Designing a Minibinder Against KhpA

The target is the RNA-binding protein KhpA from Phoenicibacter congonensis.

Target sequence: MSSVCENVTGLVEYLVKSIVDDVDAVEVASSEKENGDITIEVKVDESDVGHIIGKEGHIIKSIRRLARACAIKSGAHVEVELID

Starting binder: SDEDDDDFYDDLTEEELENVDPDDMSIEDFILYATAFLNRIMGDPEKLQKKAKKIASKLSPKNKKHKKLLKKLVNFVIEMWEAEAKKEEEEEES

Predicted structure:
């Protein structure tokens, strides 16, 4: 796993844990494709899903923008998905 | 479309963004605020550190979560930019 993938995964995990009420339920998994594309899958307690999305999707949009900004020089496409 | 544009802080100028008081923001609002700052400073680690110190100085001690989040974001971004700068430097010398 590349250092870019490790760093972006850690950032997303930290942001999610800063938002949720149930920190112990947070699960963050990442995968990296051969072309360098990164997918980060986030699972939270059902009661925290609205917190991660935020009003009008603002929070999940910001998490995605931060993750992409951190990978901008590598050119990697970063996706962040919230999984039930 | 403009009807669905949800980026509250993205429409602010840099001056307007600096005038926003981050103290007592919800953690959610602070994430939006920090994202807007970081998107404007990409690639300049000295400017990033100066702005982060200024934002941190505006946060009262009760906002420990906000300070931790800001510090984590700044460290993460600077580490990535420094790694890219070292890589570029080595390529020029070879």
């Amino acid at each position: 796993m590349s250092s870019v993938c490790e760093n972006v995964t850690g950032l997303v995990e930290y942001l999610v844990k800063s938002i949720v009420d149930d920190v112990d339920a947070v699960e963050v998994a990442s995968s990296e494709k051969e072309n360098g594309d990164i997918t980060i899958e986030v699972k939270v307690d059902e009661s925290d899903v609205g917190h991660i999305i935020g009003k009008e999707g603002h929070i999940i949009k910001s998490i995605r923008r931060l993750a992409r900004a951190c990978a901008i020089k590598s050119g990697a496409h970063v996706e962040v998905e919230l999984i039930d | 479309s403009d009807e669905d544009d949800d980026d509250f802080y993205d429409d602010l100028t840099e001056e307007e963004l600096e005038n926003v008081d981050p103290d007592d923001m919800s953690i959610e609002d602070f994430i939006l605020y920090a994202t807007a700052f970081l998107n404007r400073i990409m690639g300049d680690p000295e400017k990033l550190q100066k702005k982060a110190k200024k934002i941190a100085s505006k946060l009262s001690p009760k906002n420990k979560k906000h300070k931790k989040l800001l510090k984590k974001l700044v460290n993460f971004v600077i580490e990535m930019w420094e790694a890219e700068a070292k890589k570029e430097e080595e390529e020029e010398e070879s």

Every structure described here, and every gain, loss or neutral effect, is a computational estimate rather than a measurement.

Step 1 applies D7S and I27Q to the starting binder, our first template. With these mutations, binding is expected to decrease. Binder Asp7 forms a salt bridge with target Lys61, while binder Ile27 grazes target Ser18 and Ile19. Serine removes the charge and glutamine adds polarity, but the variant cannot be placed reliably, so the cause is uncertain.

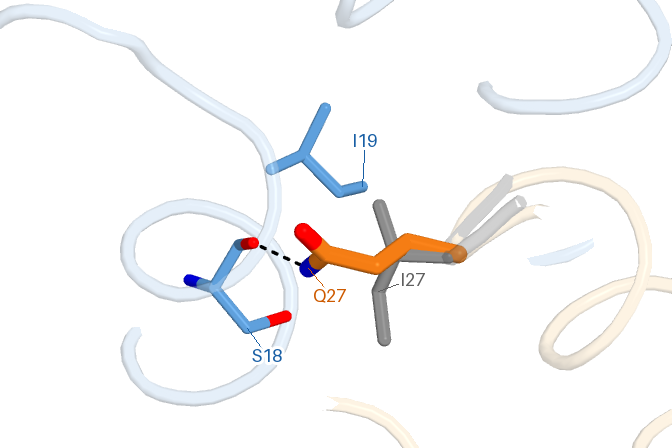
I27Q beside target Ser18 and Ile19, with the old side chain gray, the new one orange and target residues blue. Here and below, any dashes link polar atoms that lie close in one sampled model; a bond that most other predictions lack is treated as absent in the text.

Step 2 tries I27L, K64A and A83D: predicted binding holds roughly steady, and the template stays. Binder Leu27 still brushes target Ser18, and binder Asp83 just reaches target Asn7; position 64 makes no lasting contact. Elsewhere, binder Trp81 gains packing against target Lys73 while two hydrogen bonds disappear, changes that may cancel.

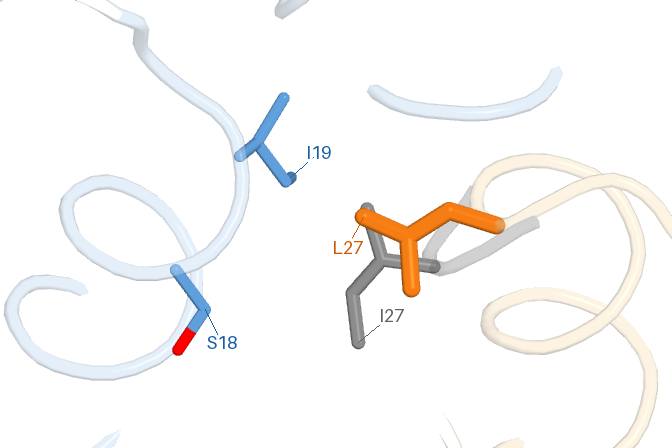
I27L beside target Ser18 and Ile19.

In step 3, the model says K68E, L69E and E88K weaken the interface. Binder Lys68 and Leu69 both hydrogen-bond through their backbones to target Tyr14, and the leucine lies against target Tyr14 and Leu15. No dependable pose emerges, but a carboxylate plausibly suits this hydrophobic patch poorly.

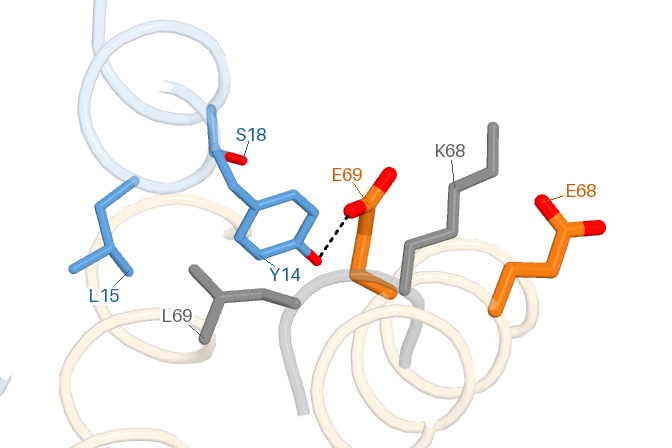
L69E and K68E near target Tyr14, Leu15 and Ser18.

Once step 4 introduces I27E, E28T and N39L, binding is expected to fall sharply. In the template, binder Glu28 rests on target Ile59, and binder Asn39 skims target Arg65 and Ala69. The new contacts are unresolved. Shortening residue 28 or placing a charge near target Ile19 could each contribute.

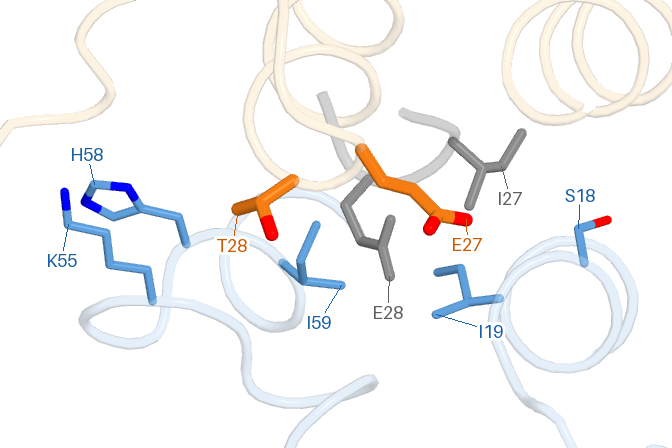
E28T and I27E near target Ile19, His58 and Ile59.

Step 5 makes F76K alone: predicted binding deteriorates greatly. Binder Phe76 sits among target Asn7, Val8, Leu11 and Cys70. Although the variant has no trustworthy pose, the loss belongs to this one mutation. Lysine probably fails to replace the ring's broad packing surface, and burying its charge means giving up favorable interactions with water.

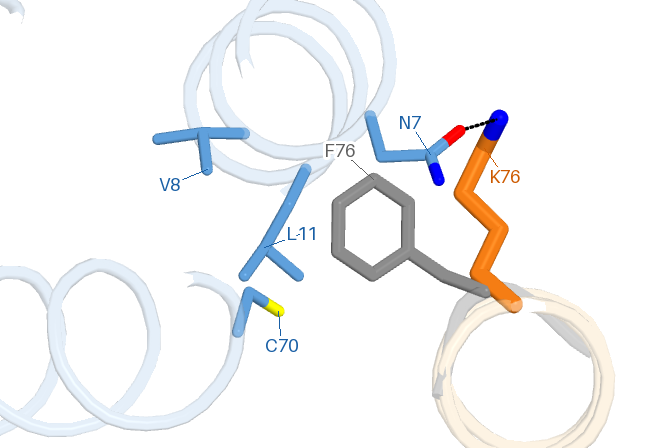
F76K among target Asn7, Val8, Leu11 and Cys70.

In step 6, the model says D6E, I27A and L32E weaken the interface severely. Binder Asp6 hydrogen-bonds to target His58, and binder Leu32 covers target His58 and Ile59. The variant's placement is uncertain. D6E preserves charge, so losing two hydrophobic side chains seems the likelier problem.

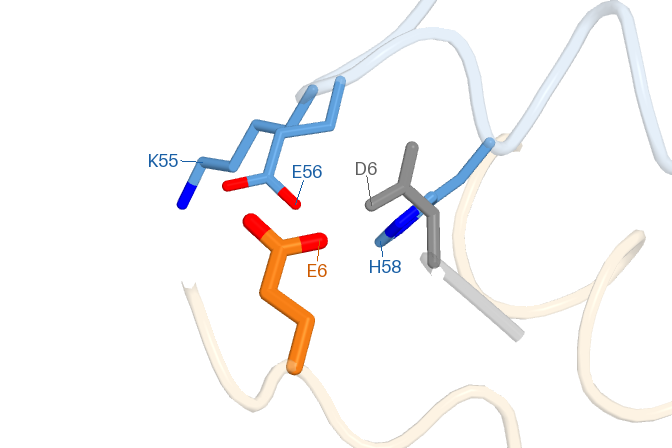
D6E, laid onto the template's pose, near target Lys55, Glu56 and His58.

With N39H and L73Y in step 7, binding is expected to drop steeply. Binder Leu73 touches target Leu15, and tyrosine brings both bulk and a hydroxyl to that nonpolar contact. Crowding is plausible, but there is no reliable structure to confirm it, and the histidine may contribute.

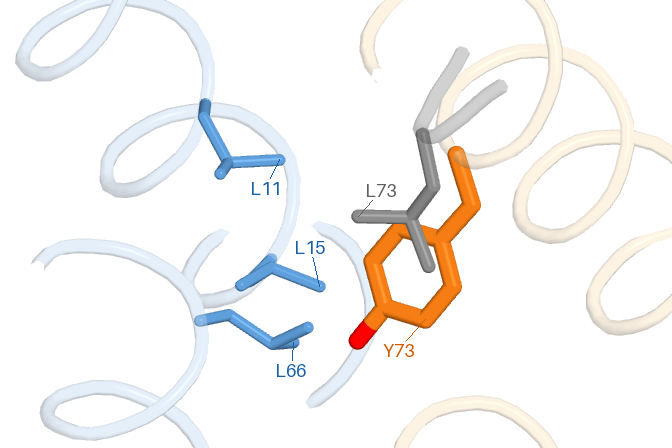
L73Y, laid onto the template's pose, near target Leu11, Leu15 and Leu66.

Step 8 combines L69F, L73E and V77A: computed binding deteriorates badly. Both binder leucines that meet target Leu15 change, one growing and one becoming charged. The new arrangement is unclear, though disruption of this hydrophobic cluster is a reasonable inference.

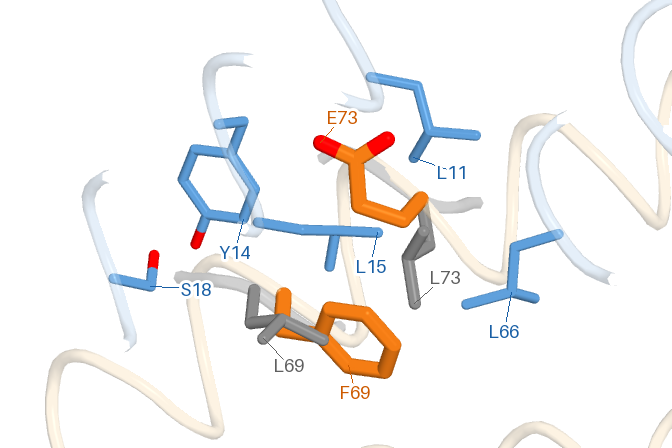
L69F and L73E near target Leu11, Tyr14, Leu15 and Leu66.

In step 9, the model says L73F weakens the interface. The binder's new phenylalanine meets target Leu11 and Leu66, whereas its leucine meets target Leu15. Hydrophobicity alone is apparently insufficient. Together with the tyrosine and glutamate variants, this suggests a site suited to a nonpolar side chain of leucine's size and shape.

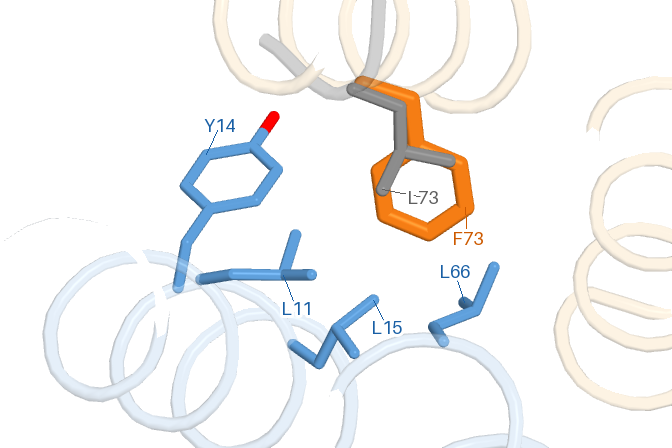
L73F among target Leu11, Tyr14, Leu15 and Leu66.

Once step 10 introduces I31Y, K65L and E84R, binding is expected to decrease greatly, so the starting binder remains the template. Binder Ile31 nestles against target Leu15 and Ile19, and binder Glu84 lies against target Lys73. Tyrosine might crowd the first site and arginine repel the second, but no convincing pose tests either idea.

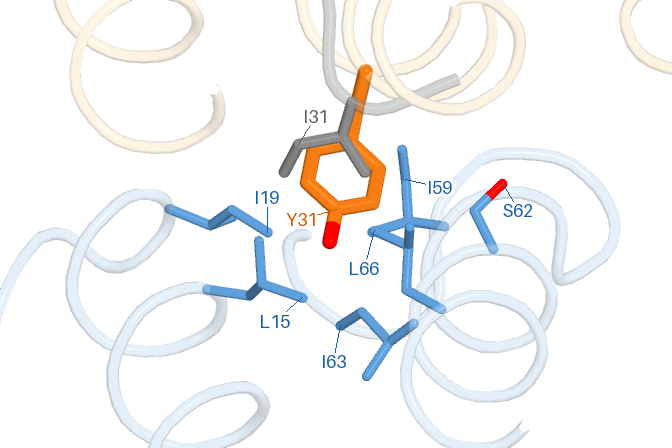
I31Y among target Leu15, Ile19, Ile59 and Leu66.

Step 11 pairs L32I with E84A: predicted binding improves, and this becomes the template. Binder residue 32 keeps target His58 and Ile59 as partners, and binder residue 84 keeps target Lys73. Elsewhere, binder Trp81 gains packing against that lysine, while binder Asp6 loses contacts with target His58. These shifts do not clearly explain the gain.

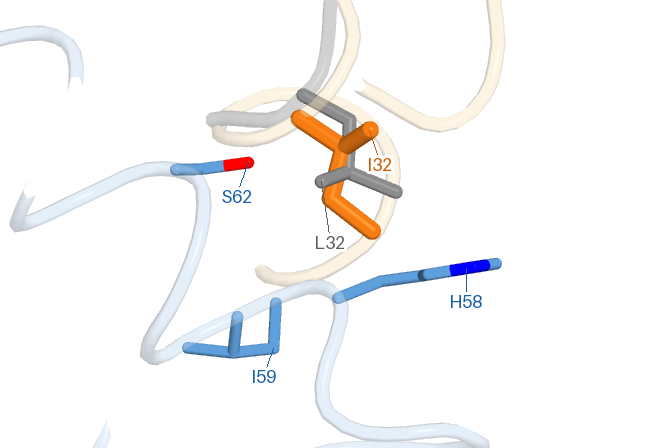
L32I beside target His58, Ile59 and Ser62.

In step 12, the model says E28Y, K65R and L69I greatly weaken the interface. In the template, binder Glu28 meets target Ile59, binder Lys65 hydrogen-bonds to the backbone of target Ser18, and binder Leu69 leans on target Tyr14. Even conservative replacements alter shape, but without a credible pose we cannot assign the loss.

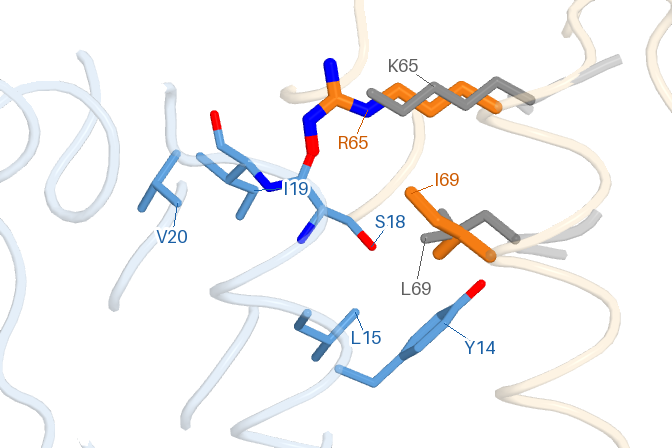
L69I and K65R near target Tyr14, Leu15 and Ser18.

With D6E, P22V and M80I in step 13, binding is expected to increase, and all three are carried forward. Binder residue 80 trades target Val4 for Val8 while keeping target Asn7 and Cys70. Binder Met42 and Leu73 gain contacts with target Cys70 and Leu11, respectively. Binder residue 6 remains peripheral and residue 22 makes no stable contact, so better hydrophobic packing is plausible, though no mutation is isolated.

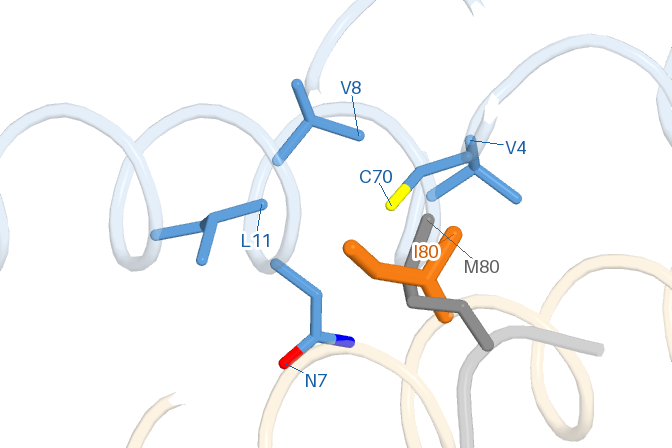
M80I among target Val4, Asn7, Val8 and Cys70.

Step 14 brings E28F, E79K and I80A: predicted binding improves, giving a new template. Binder Glu28 by now only grazes target Ile59, whereas phenylalanine spans target Ile19, His51 and Ile59. Binder Ala80 retains only target Cys70, and binder residue 79 still skims target Asn7. Binder Trp81 also gains a hydrogen bond to the backbone of target Ala69. The ring's wider coverage may outweigh the lost contacts, but the credit belongs to the set.

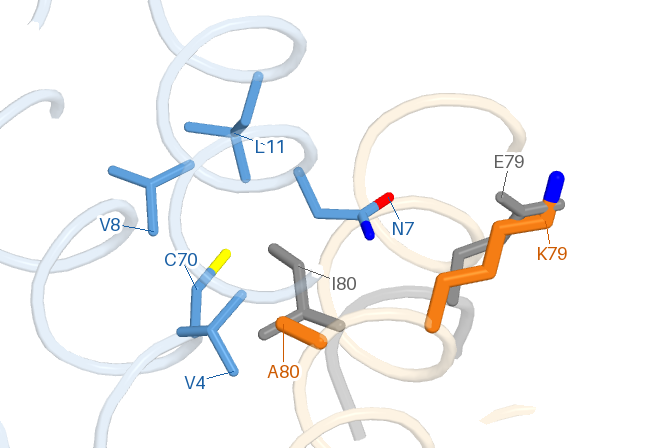
I80A and E79K near target Val4, Asn7, Val8 and Cys70.

In step 15, the model says T35L, A36D and N39E weaken the interface drastically. Binder Thr35 fits against target Ser62, Arg65 and Leu66. The variant's contacts cannot be established. Leucine may be too large here, and adding acidic residues evidently does not compensate, despite the nearby target arginine.

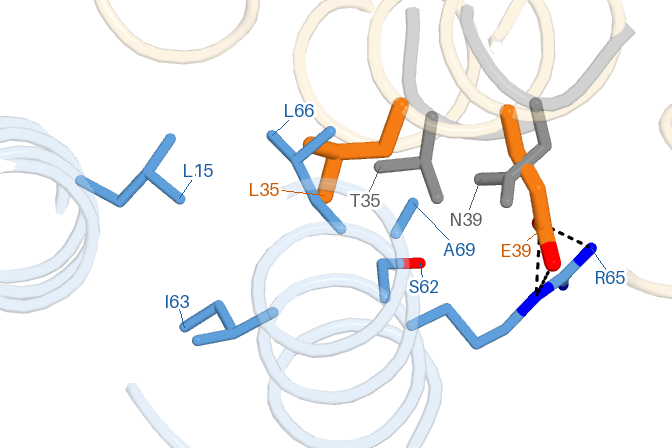
T35L and N39E near target Ser62, Arg65, Leu66 and Ala69.

Once step 16 introduces I31H, N39W and K72V, binding is expected to fall far below the template's. Binder Ile31 contacts target Leu15, and binder Lys72 lies along target Tyr14. Histidine adds polarity, tryptophan adds bulk and valine shortens the reach. With the pose in doubt, any of these could matter.

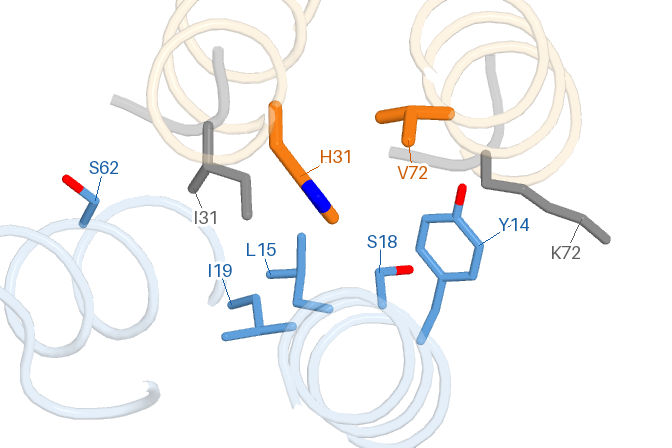
I31H and K72V near target Tyr14, Leu15 and Ile19.

Step 17 tries F28M and I31M: predicted binding deteriorates sharply. Binder Met28 keeps target Ile19 and Ile59 but loses target His51. Binder Met31 reaches target Ile19 and Ile59 as well as Leu15, while binder Lys65 loses its hydrogen bond to target Ser18. Touching more residues need not help: flexible methionines may fit less snugly than a ring and a branched side chain, and cost more to hold still.

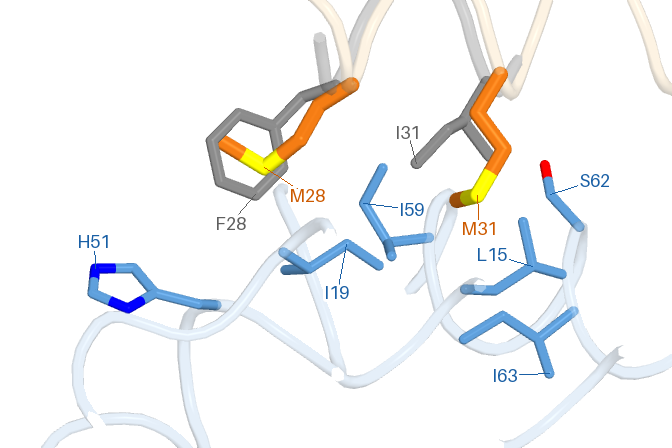
I31M and F28M among target Leu15, Ile19, His51 and Ile59.

In step 18, the model says D7W strengthens the interface, and the mutation is kept. Binder Asp7 forms salt bridges with target Lys61 and Arg65; tryptophan instead lies across target Lys61, Ser62 and Arg65, and binder Phe8 regains contact with target His58. Lysine and arginine have long hydrocarbon stems, and covering them may be worth more than exposed charge pairing. The serine of step 1 offers neither interaction.

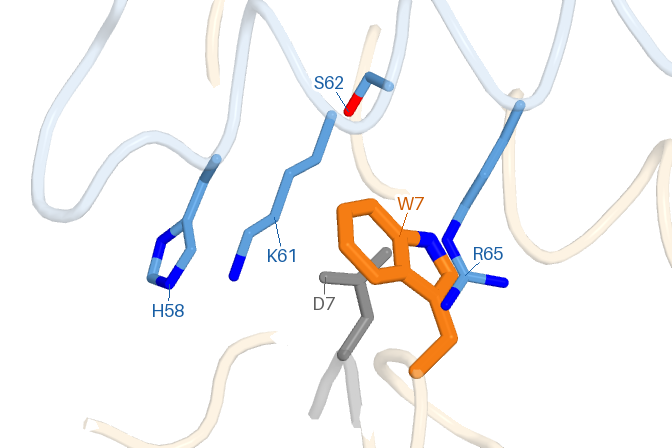
D7W beside target His58, Lys61, Ser62 and Arg65.

This last template is the best design overall and is predicted to bind far better than the start, with a confidently modelled interface. It carries D6E, D7W, P22V, E28F, L32I, E79K, M80A and E84A.

Final binder: SDEDDEWFYDDLTEEELENVDVDDMSIFDFIIYATAFLNRIMGDPEKLQKKAKKIASKLSPKNKKHKKLLKKLVNFVIKAWEAAAKKEEEEEES

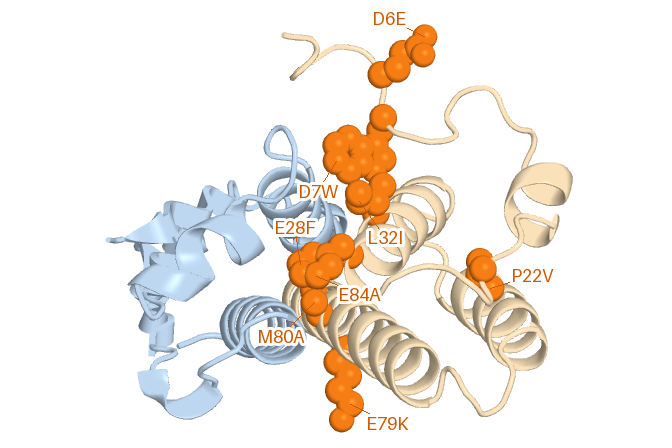
The final complex, with the target pale blue, the binder pale orange and side chains that differ from the start as orange spheres.

The predictions favor a closely fitted hydrophobic face built from two binder helices. The clearest evidence supports binder Phe76 against target Asn7, Gly10 and Leu11, and binder Leu73 against target Leu11 and Leu15. Combined mutations suggest keeping the binder's aromatic Phe28 and branched Ile31 and Ile32 over the patch formed by target Leu15, Ile19, His51 and Ile59. They also support a compact binder Thr35 beside target Ser62 and Leu66, and binder Leu69 and Lys72 against target Tyr14.

At the edges, the predictions favor tryptophan at binder position 7, covering target Lys61 and Arg65. They accept alanine at binder positions 80 and 84, with binder Trp81 resting on target Ile72 and Lys73. They disfavor charges within the hydrophobic face, aromatic rings at binder position 73 and paired methionines at 28 and 31. Every variant replacing binder Asn39 is also predicted to bind much worse, always alongside other mutations, so keeping that small polar side chain is the cautious choice.